The target is a bacterial ASCH domain-containing protein: MASEPPERGLLIREPYATYLVSGQKRWELRRYPTQVRGRVGIVSRRGWIGTAVLHEVLGPFTLEQLSRPEAQRLHRADPRFLHAYAKGQPLYVWVFTEPEAFETPVPLARPPGSMVWVRLREALPDRCHSPSSPSDEAATPQSPPADEWQ

The starting binder is a 124-residue nanobody: AVQLQASGGGFVQPGGSLRLSCAASGFIFYANSMGWFRQAPGKEREFVSYIIVALGITYYADSVKGRFTISRDNSKNTVYLQMNSLRAEDTATYYCAKIYLRSYGSREPGAAYWGQGTQVTVSS

Folding the sequences together gives this model.
């Protein structure tokens, strides 16, 4: 029997989701911290593309602190996008380890537009769905750009 | 496998200085946080200092702030602890660690791995 999917998938825009599951990116930059830890799914417009372990959360840090070459190699964020995203506020670093990329993305039902987390069992196409309590495990959710999801 | 080799301990008079080194291997050095803990005889191991290697951002226990400086050399995968103005209460075995912060903003990190310690003895 294969192990069950991780409870949650983290929504990340491309190409950053692909970078994360491949190990090219280890730091996900967010406006808010999270208490979620352990293995999570990584989800993008390609679907569920892999997993990684959310190991720790650092910060917050200024964009100046995050602009060092070593940090840039870890988060891989486009500086112009990051500047617009941060809106002058410091950012948290969600540190990922143990990336695993799938050979083929697993299709998911399209999640609601403002979510940070997707409950993977409910989003899988052949799931037995139940109306379990909505999971917003972060204290303050962070939305990806909605028009980028497709 | 993670390997951490601490060195540079010794005997020193009060007011003196020592520099500890910790060579690291088996993981991506700059992607991690590194730190120092110490344990005096009969006491619990306590946090001393850490550095977020990629950012160069440091944190110190109150007891060592202003006297100790943590640093790193990415080309050598090495963390250093420069200890100045040493006092008898700094006598301890010092451990280098690959550390993590379980909660954001925590000033009390845990160690994921640590190496063998190096003895620092401050005595006249």
């Amino acid at each position: 029997m294969a192990s069950e999917p991780p409870e949650r998938g983290l929504l990340i825009r491309e190409p950053y989701a692909t970078y994360l599951v491949s190990g090219q990116k280890r730091w996900e930059l967010r406006r808010y911290p999270t208490q979620v830890r352990g293995r999570v799914g990584i989800v993008s417009r390609r679907g569920w593309i892999g997993t990684a372990v959310l190991h720790e959360v650092l910060g917050p840090f200024t964009l100046e602190q995050l602009s060092r070459p070593e940090a840039q190699r870890l988060h891989r964020a486009d500086p112009r996008f990051l500047h617009a995203y941060a809106k002058g506020q410091p950012l948290y670093v969600w540190v990922f380890t143990e990336p695993e990329a799938f050979e083929t993305p697993v299709p998911l039902a399209r999640p609601p537009g403002s979510m940070v987390w997707v409950r993977l069992r409910e989003a899988l196409p052949d799931r037995c769905h139940s109306p379990s309590s909505p999971s917003d495990e972060a204290a303050t959710p962070q939305s990806p750009p909605a028009d980028e999801w497709q | 496998a993670v390997q951490l080799q601490a060195s540079g301990g010794g005997f020193v008079q009060p007011g003196g200085s020592l520099r500890l080194s910790c060579a690291a291997s088996g993981f991506i050095f700059y992607a991690n946080s590194m730190g120092w803990f110490r344990q005096a005889p009969g006491k619990e191991r306590e946090f001393v200092s850490y550095i977020i290697v990629a950012l160069g951002i440091t944190y110190y226990a109150d007891s060592v702030k202003g006297r100790f400086t943590i640093s790193r050399d990415n080309s050598k995968n090495t963390v250093y602890l420069q200890m100045n103005s040493l006092r008898a209460e700094d006598t301890a075995t010092y451990y280098c660690a690959k550390i993590y912060l379980r909660s954001y903003g925590s000033r009390e990190p845990g160690a994921a791995y640590w190496g063998q310690g190096t003895q620092v003895t401050v005595s006249s």

The site combines a hydrophobic patch (target W27, L58 and F61), a helix bearing E70 and L74, and a strand bearing H55 and E56. The nanobody's CDR1 meets the helix, CDR2 lies against the patch, and CDR3 follows the strand. Numbering is sequential along each chain, not by an antibody scheme. All structures and outcomes here are computed, and none is confirmed by experiment.

Q: Binder G56, in CDR2, has no stable contact with the target. True or false: G56->V weakens binding.

A: False; predicted binding becomes far stronger. Valine rests against target R68, and binder R72 gains a salt bridge to target E70. The side chain probably adds buried surface and may steady the loop. This mutant becomes the parent sequence, on which further substitutions are made.

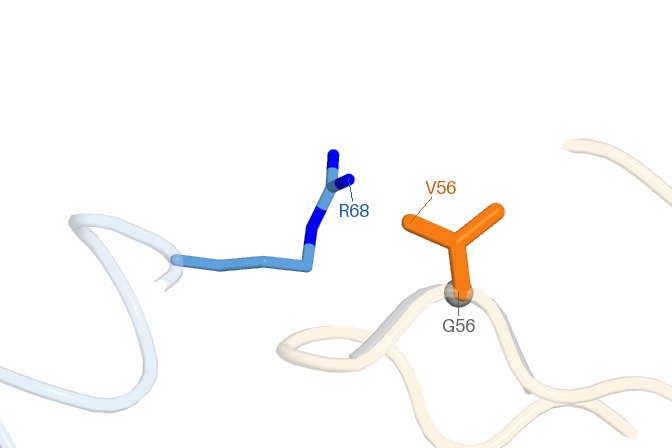
G56->V beside target R68, with the old side chain gray, the new one orange and target residues blue. The close-ups each come from a single predicted structure, whose polar contacts are dashed; the discussion ignores those that don't recur across predictions.

Q: Binder A112, in CDR3, makes no lasting contact. Is A112->D enhancing, neutral or detrimental?

A: Enhancing, by prediction. Aspartate forms a hydrogen bond to target H55, which a methyl group cannot, and this likely explains the gain. D112 joins the parent sequence.

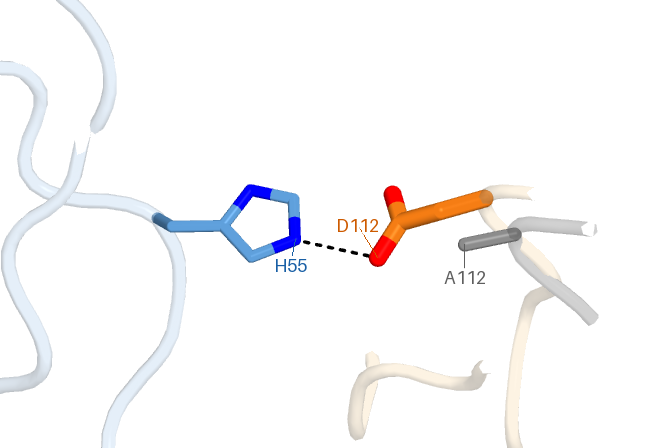
A112->D beside target H55.

Q: Binder A31 touches target L74, and binder L55 nestles against W27, F61 and L66. True or false: A31->E + L55->W binds about as well as the parent sequence.

A: False; it is predicted to bind far worse. No reliable bound arrangement emerges. Tryptophan may overfill the patch, or glutamate's charge may sit poorly beside leucine.

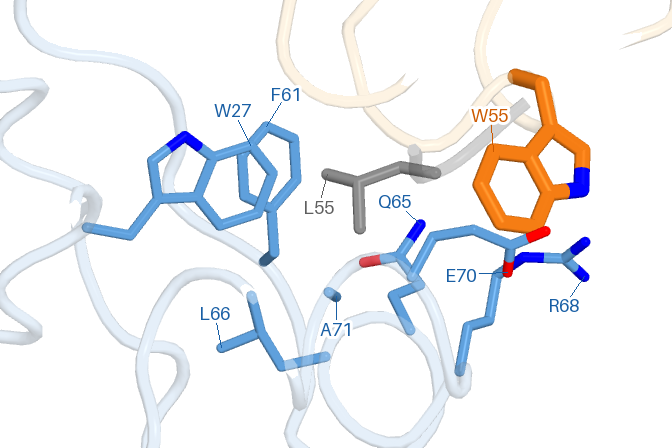
L55->W overlaid on the parent's pose, near target W27, F61 and L66.

Q: Binder A54 lies against target W27 and E70, with a backbone hydrogen bond to R68. If I introduce A54->R, does binding go down?

A: Yes, predicted binding drops sharply. The nanobody cannot be placed with confidence, perhaps because arginine is too long for a space that suits alanine.

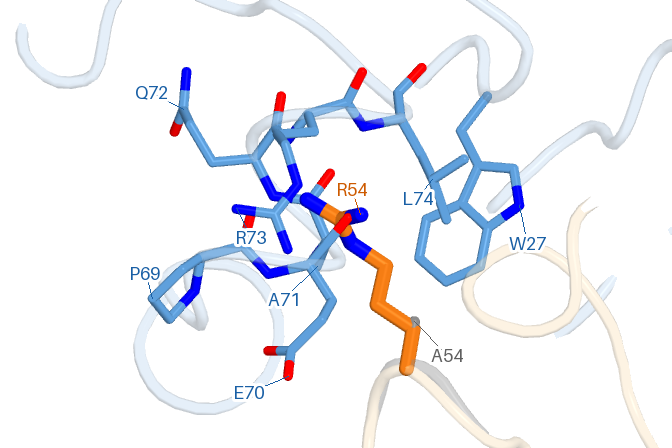
A54->R overlaid on the parent's pose, near target W27, E70 and L74.

Q: Binder Y104 contacts target P33, V57 and Y92. Should Y104->M go into an affinity-maturation round?

A: No; it greatly undermines modelled binding. Methionine touches target L58 and G59 instead, suggesting that a flexible chain cannot replace the flat ring against proline and tyrosine.

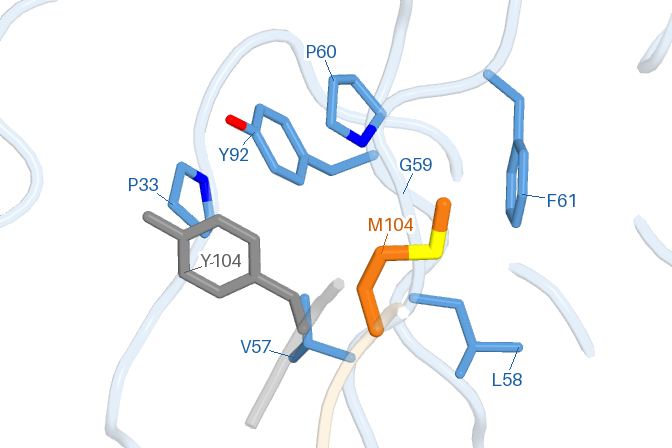
Y104->M among target P33, V57, L58, G59 and Y92.

Q: Binder R102 only grazes target R37. What would you expect R102->L to do to binding?

A: Probably nothing; the prediction is about level. Leucine also just brushes R37, so the positive charge seems dispensable. The parent sequence keeps R102.

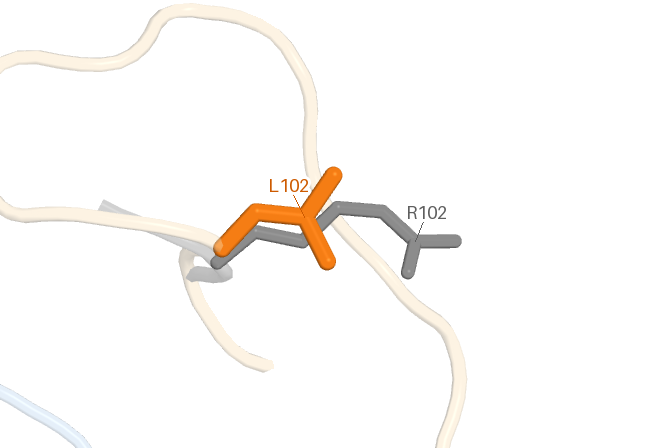
R102->L, with no target residue near enough to draw.

Q: Binder A54 sits against target W27 and E70, and binder I57 against F61. True or false: A54->S + I57->L weakens binding.

A: True, predicted binding is far weaker, and the complex is uncertain. Both substitutions look mild, but serine may bury a polar group, and leucine's different branching may fit F61 poorly. Either could be responsible.

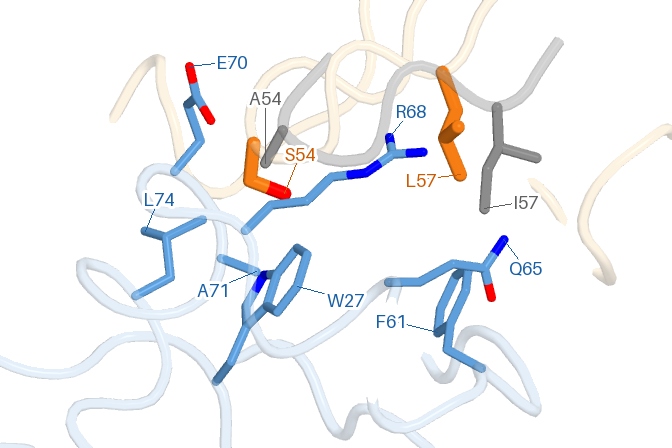
A54->S + I57->L near target W27, F61 and E70.

Q: Binder A54 adjoins target W27 and E70, while binder Y104 meets P33, V57 and Y92. How would you classify A54->F + Y104->R: enhancing, neutral or detrimental?

A: Strongly detrimental in the prediction, with no dependable placement. Phenylalanine may crowd the helix, while arginine gives up the aromatic packing at 104.

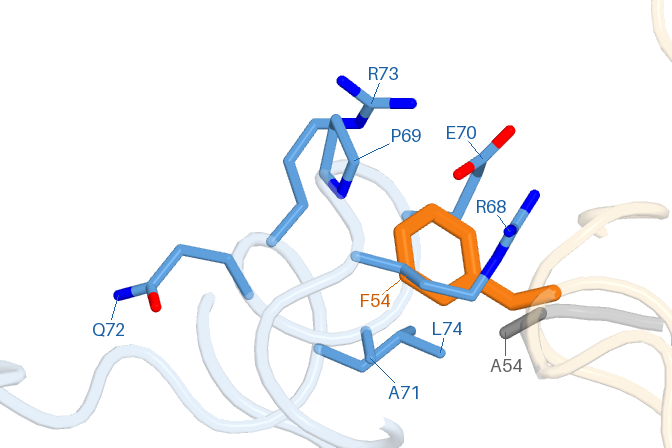
A54->F overlaid on the parent's pose, near target R68, E70 and L74.

Q: Binder Y30 leans on target E70, R73 and L74, and binder D112 hydrogen-bonds to H55. Is it true that Y30->D + D112->N and the parent sequence bind about equally?

A: No; the mutant is predicted to bind far worse, and its position is unresolved. Aspartate at 30 removes a ring and may repel target E70, though N112 could contribute too.

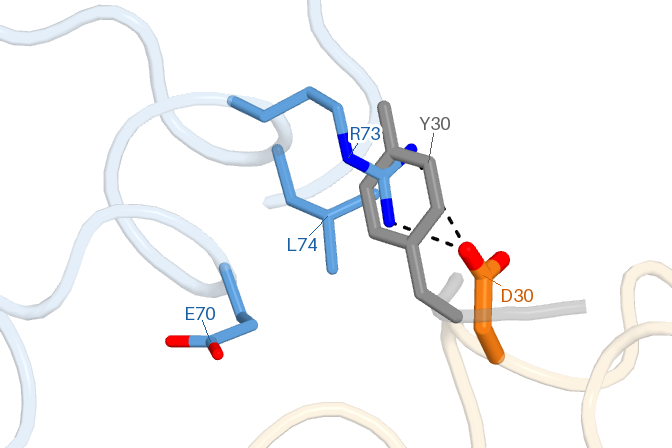
Y30->D beside target E70, R73 and L74.

Q: Binder V56 rests on target R68. If I make V56->K, does binding fall?

A: Yes, computed binding falls. Lysine still lies against R68, and binder A31 gains contact with target R26, but repulsion between lysine and R68 probably outweighs that packing.

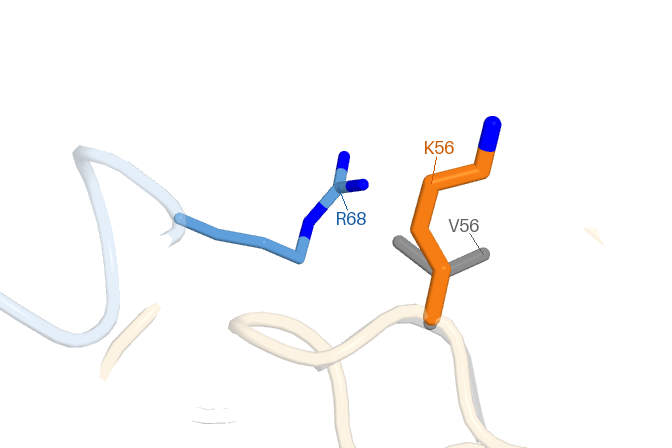
V56->K beside target R68.

Q: Binder Y30 contacts target E70, R73 and L74; binder L101 touches L58 and makes a backbone hydrogen bond to E56. Is Y30->S + L101->R worth carrying forward?

A: No; expected binding is much poorer, with no convincing complex. Both substitutions remove hydrophobic packing surface, a plausible cause, but their shares cannot be separated.

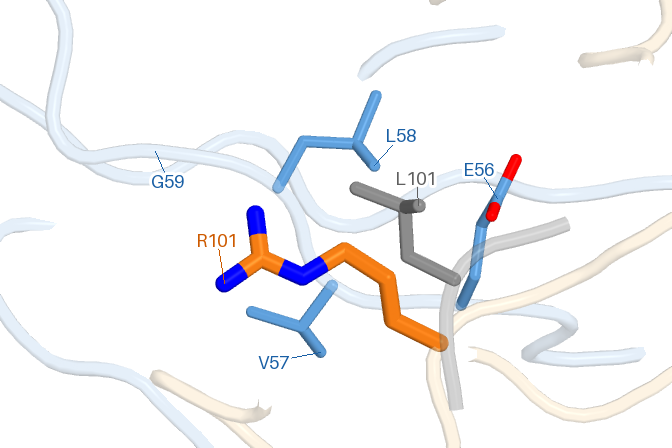
L101->R beside target E56, V57, L58 and G59.

Q: Binder A31 touches target L74. What, if anything, would A31->I do to binding?

A: It is predicted to weaken it greatly. Isoleucine keeps L74 and adds target R26, so the contacts do not explain the loss. Its bulk may strain CDR1.

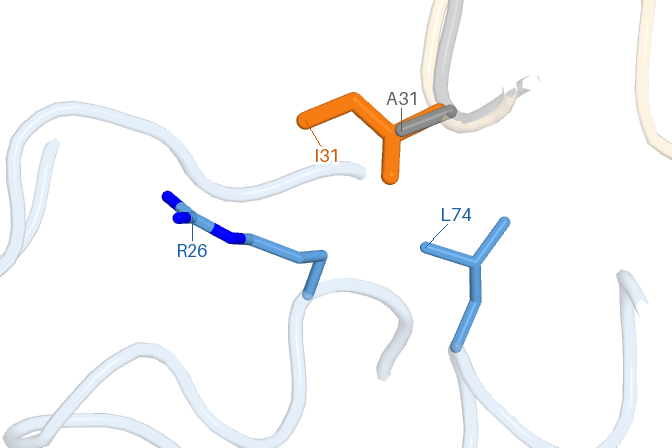
A31->I beside target R26 and L74.

Q: Binder I28 skims target R26, and binder D112 hydrogen-bonds to H55. True or false: I28->L + D112->I makes a weaker binder.

A: False; predicted binding hardly shifts. L28 settles against R26, while I112 loses the hydrogen bond and only grazes H55. A gain may offset a loss, or that bond may be dispensable. The parent sequence is unchanged.

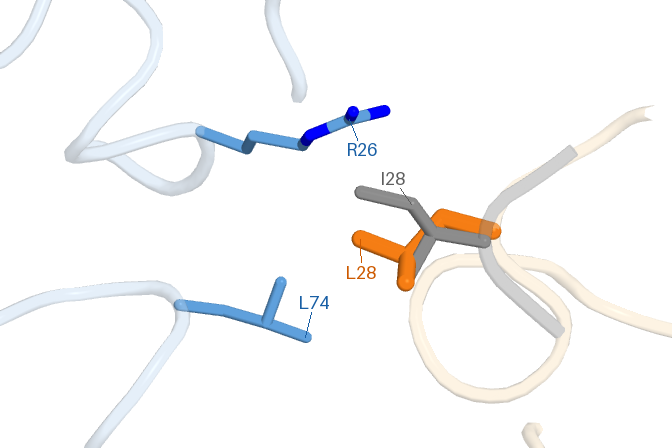
I28->L near target R26 and L74.

Q: Binder I99 and R102 lightly brush target E56 and R37, respectively. Is I99->T + R102->K enhancing, neutral or detrimental?

A: Enhancing, as modelled. T99 remains at the fringe of E56, and K102 makes a backbone hydrogen bond to R37. The starting design had that bond with arginine, so a subtle loop adjustment seems likelier than anything unique to lysine. Neither substitution can be credited alone, and both enter the parent sequence.

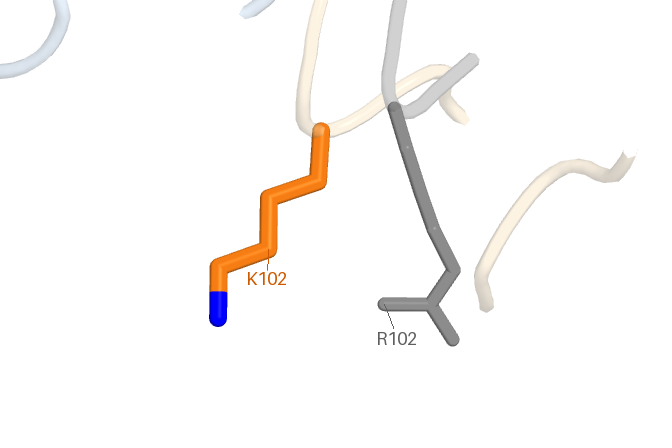
R102->K, with no target residue close enough to show.

Q: Binder Y104 now contacts target P33, V57, G59 and Y92, and hydrogen-bonds to the G59 backbone. True or false: Y104->S binds about as well as the parent sequence.

A: False; predicted binding is far worse, without a trustworthy bound position. Serine keeps a hydroxyl but presumably lacks the ring's reach and surface.

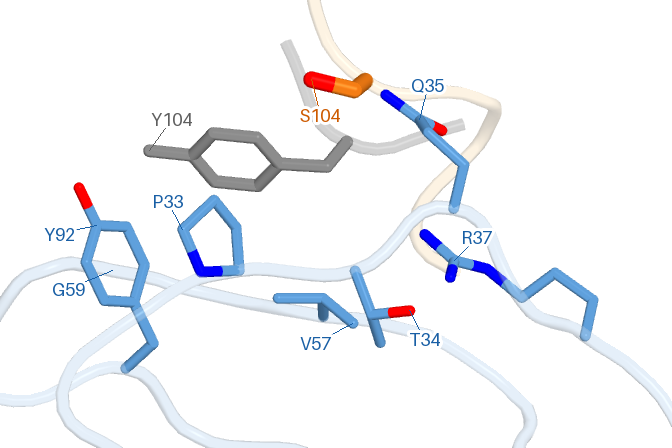
Y104->S overlaid on the parent's pose, near target P33, V57, G59 and Y92.

Q: Binder Y30 lies on target E70 and L74, and binder K102 has its backbone bond to R37. If I introduce Y30->R + K102->W, does binding go down?

A: Yes, steeply in the prediction, and the pose is uncertain. Arginine might seem a good partner for E70, but losing the ring at 30, or adding bulk at 102, may cost more.

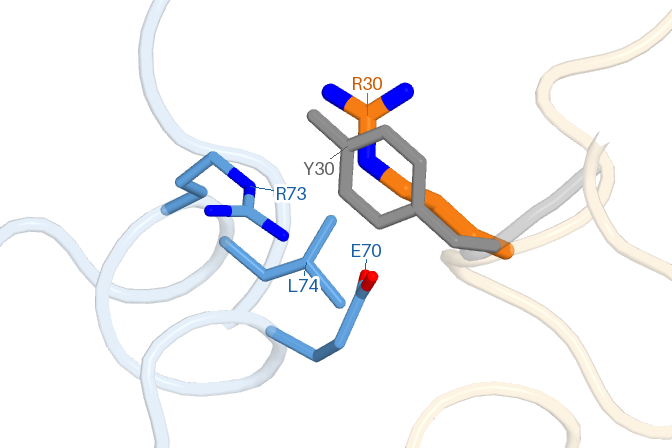
Y30->R beside target E70, R73 and L74.

Q: Binder L101 engages target E56 and L58; binder Y104 touches P33, V57 and Y92 and hydrogen-bonds to G59. Should L101->I + Y104->F go into affinity maturation?

A: No; computed binding suffers badly, and no clear binding mode emerges. Phenylalanine lacks the hydroxyl that probably bonds to G59, and isoleucine, branching near the backbone, may disturb the bond to E56.

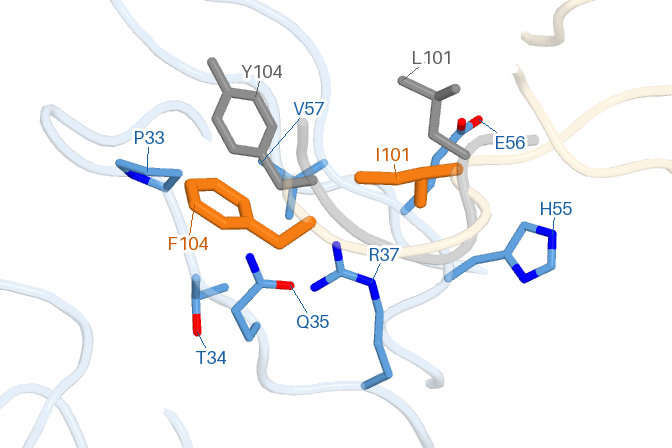
L101->I + Y104->F overlaid on the parent's pose, near target P33, E56 and V57.

The best design carries G56->V + I99->T + R102->K + A112->D and is predicted to bind far better than the start, with a confidently modelled interface: AVQLQASGGGFVQPGGSLRLSCAASGFIFYANSMGWFRQAPGKEREFVSYIIVALVITYYADSVKGRFTISRDNSKNTVYLQMNSLRAEDTATYYCAKTYLKSYGSREPGADYWGQGTQVTVSS

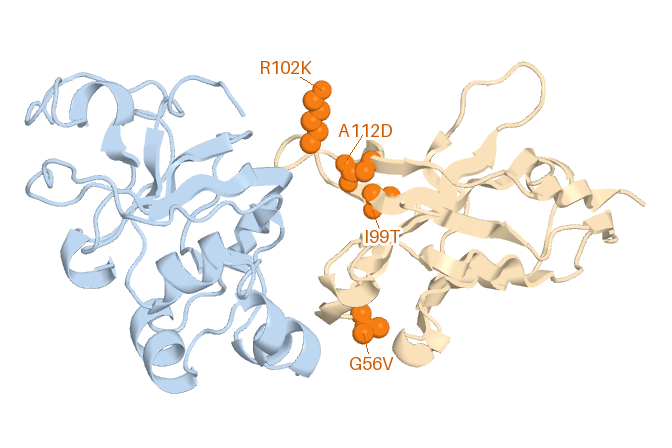
The final complex, with the target pale blue, the binder pale orange and side chains that differ from the start as orange spheres.

Against this target, the predictions favor a hydrophobic CDR2, with binder I52, L55 and I57 covering the patch around target W27 and F61. They prefer valine at binder 56, against target R68, and small alanines at binder 31 and 54. In CDR3 they favor tyrosine at 104, for its ring and its hydrogen bond to target G59. Binder Y30 on the helix and L101 on the strand also look worth keeping, although they, like L55 and I57, are changed only in double mutants.

The edges appear more tolerant. Aspartate at binder 112, facing target H55, is favored over alanine but may be replaceable. T99 and K102 are favored as a pair, and position 102 also accepts leucine in place of arginine. The predictions argue against bulk at binder 31 or 54, positive charge at 56, and loss of the aromatic ring at 104.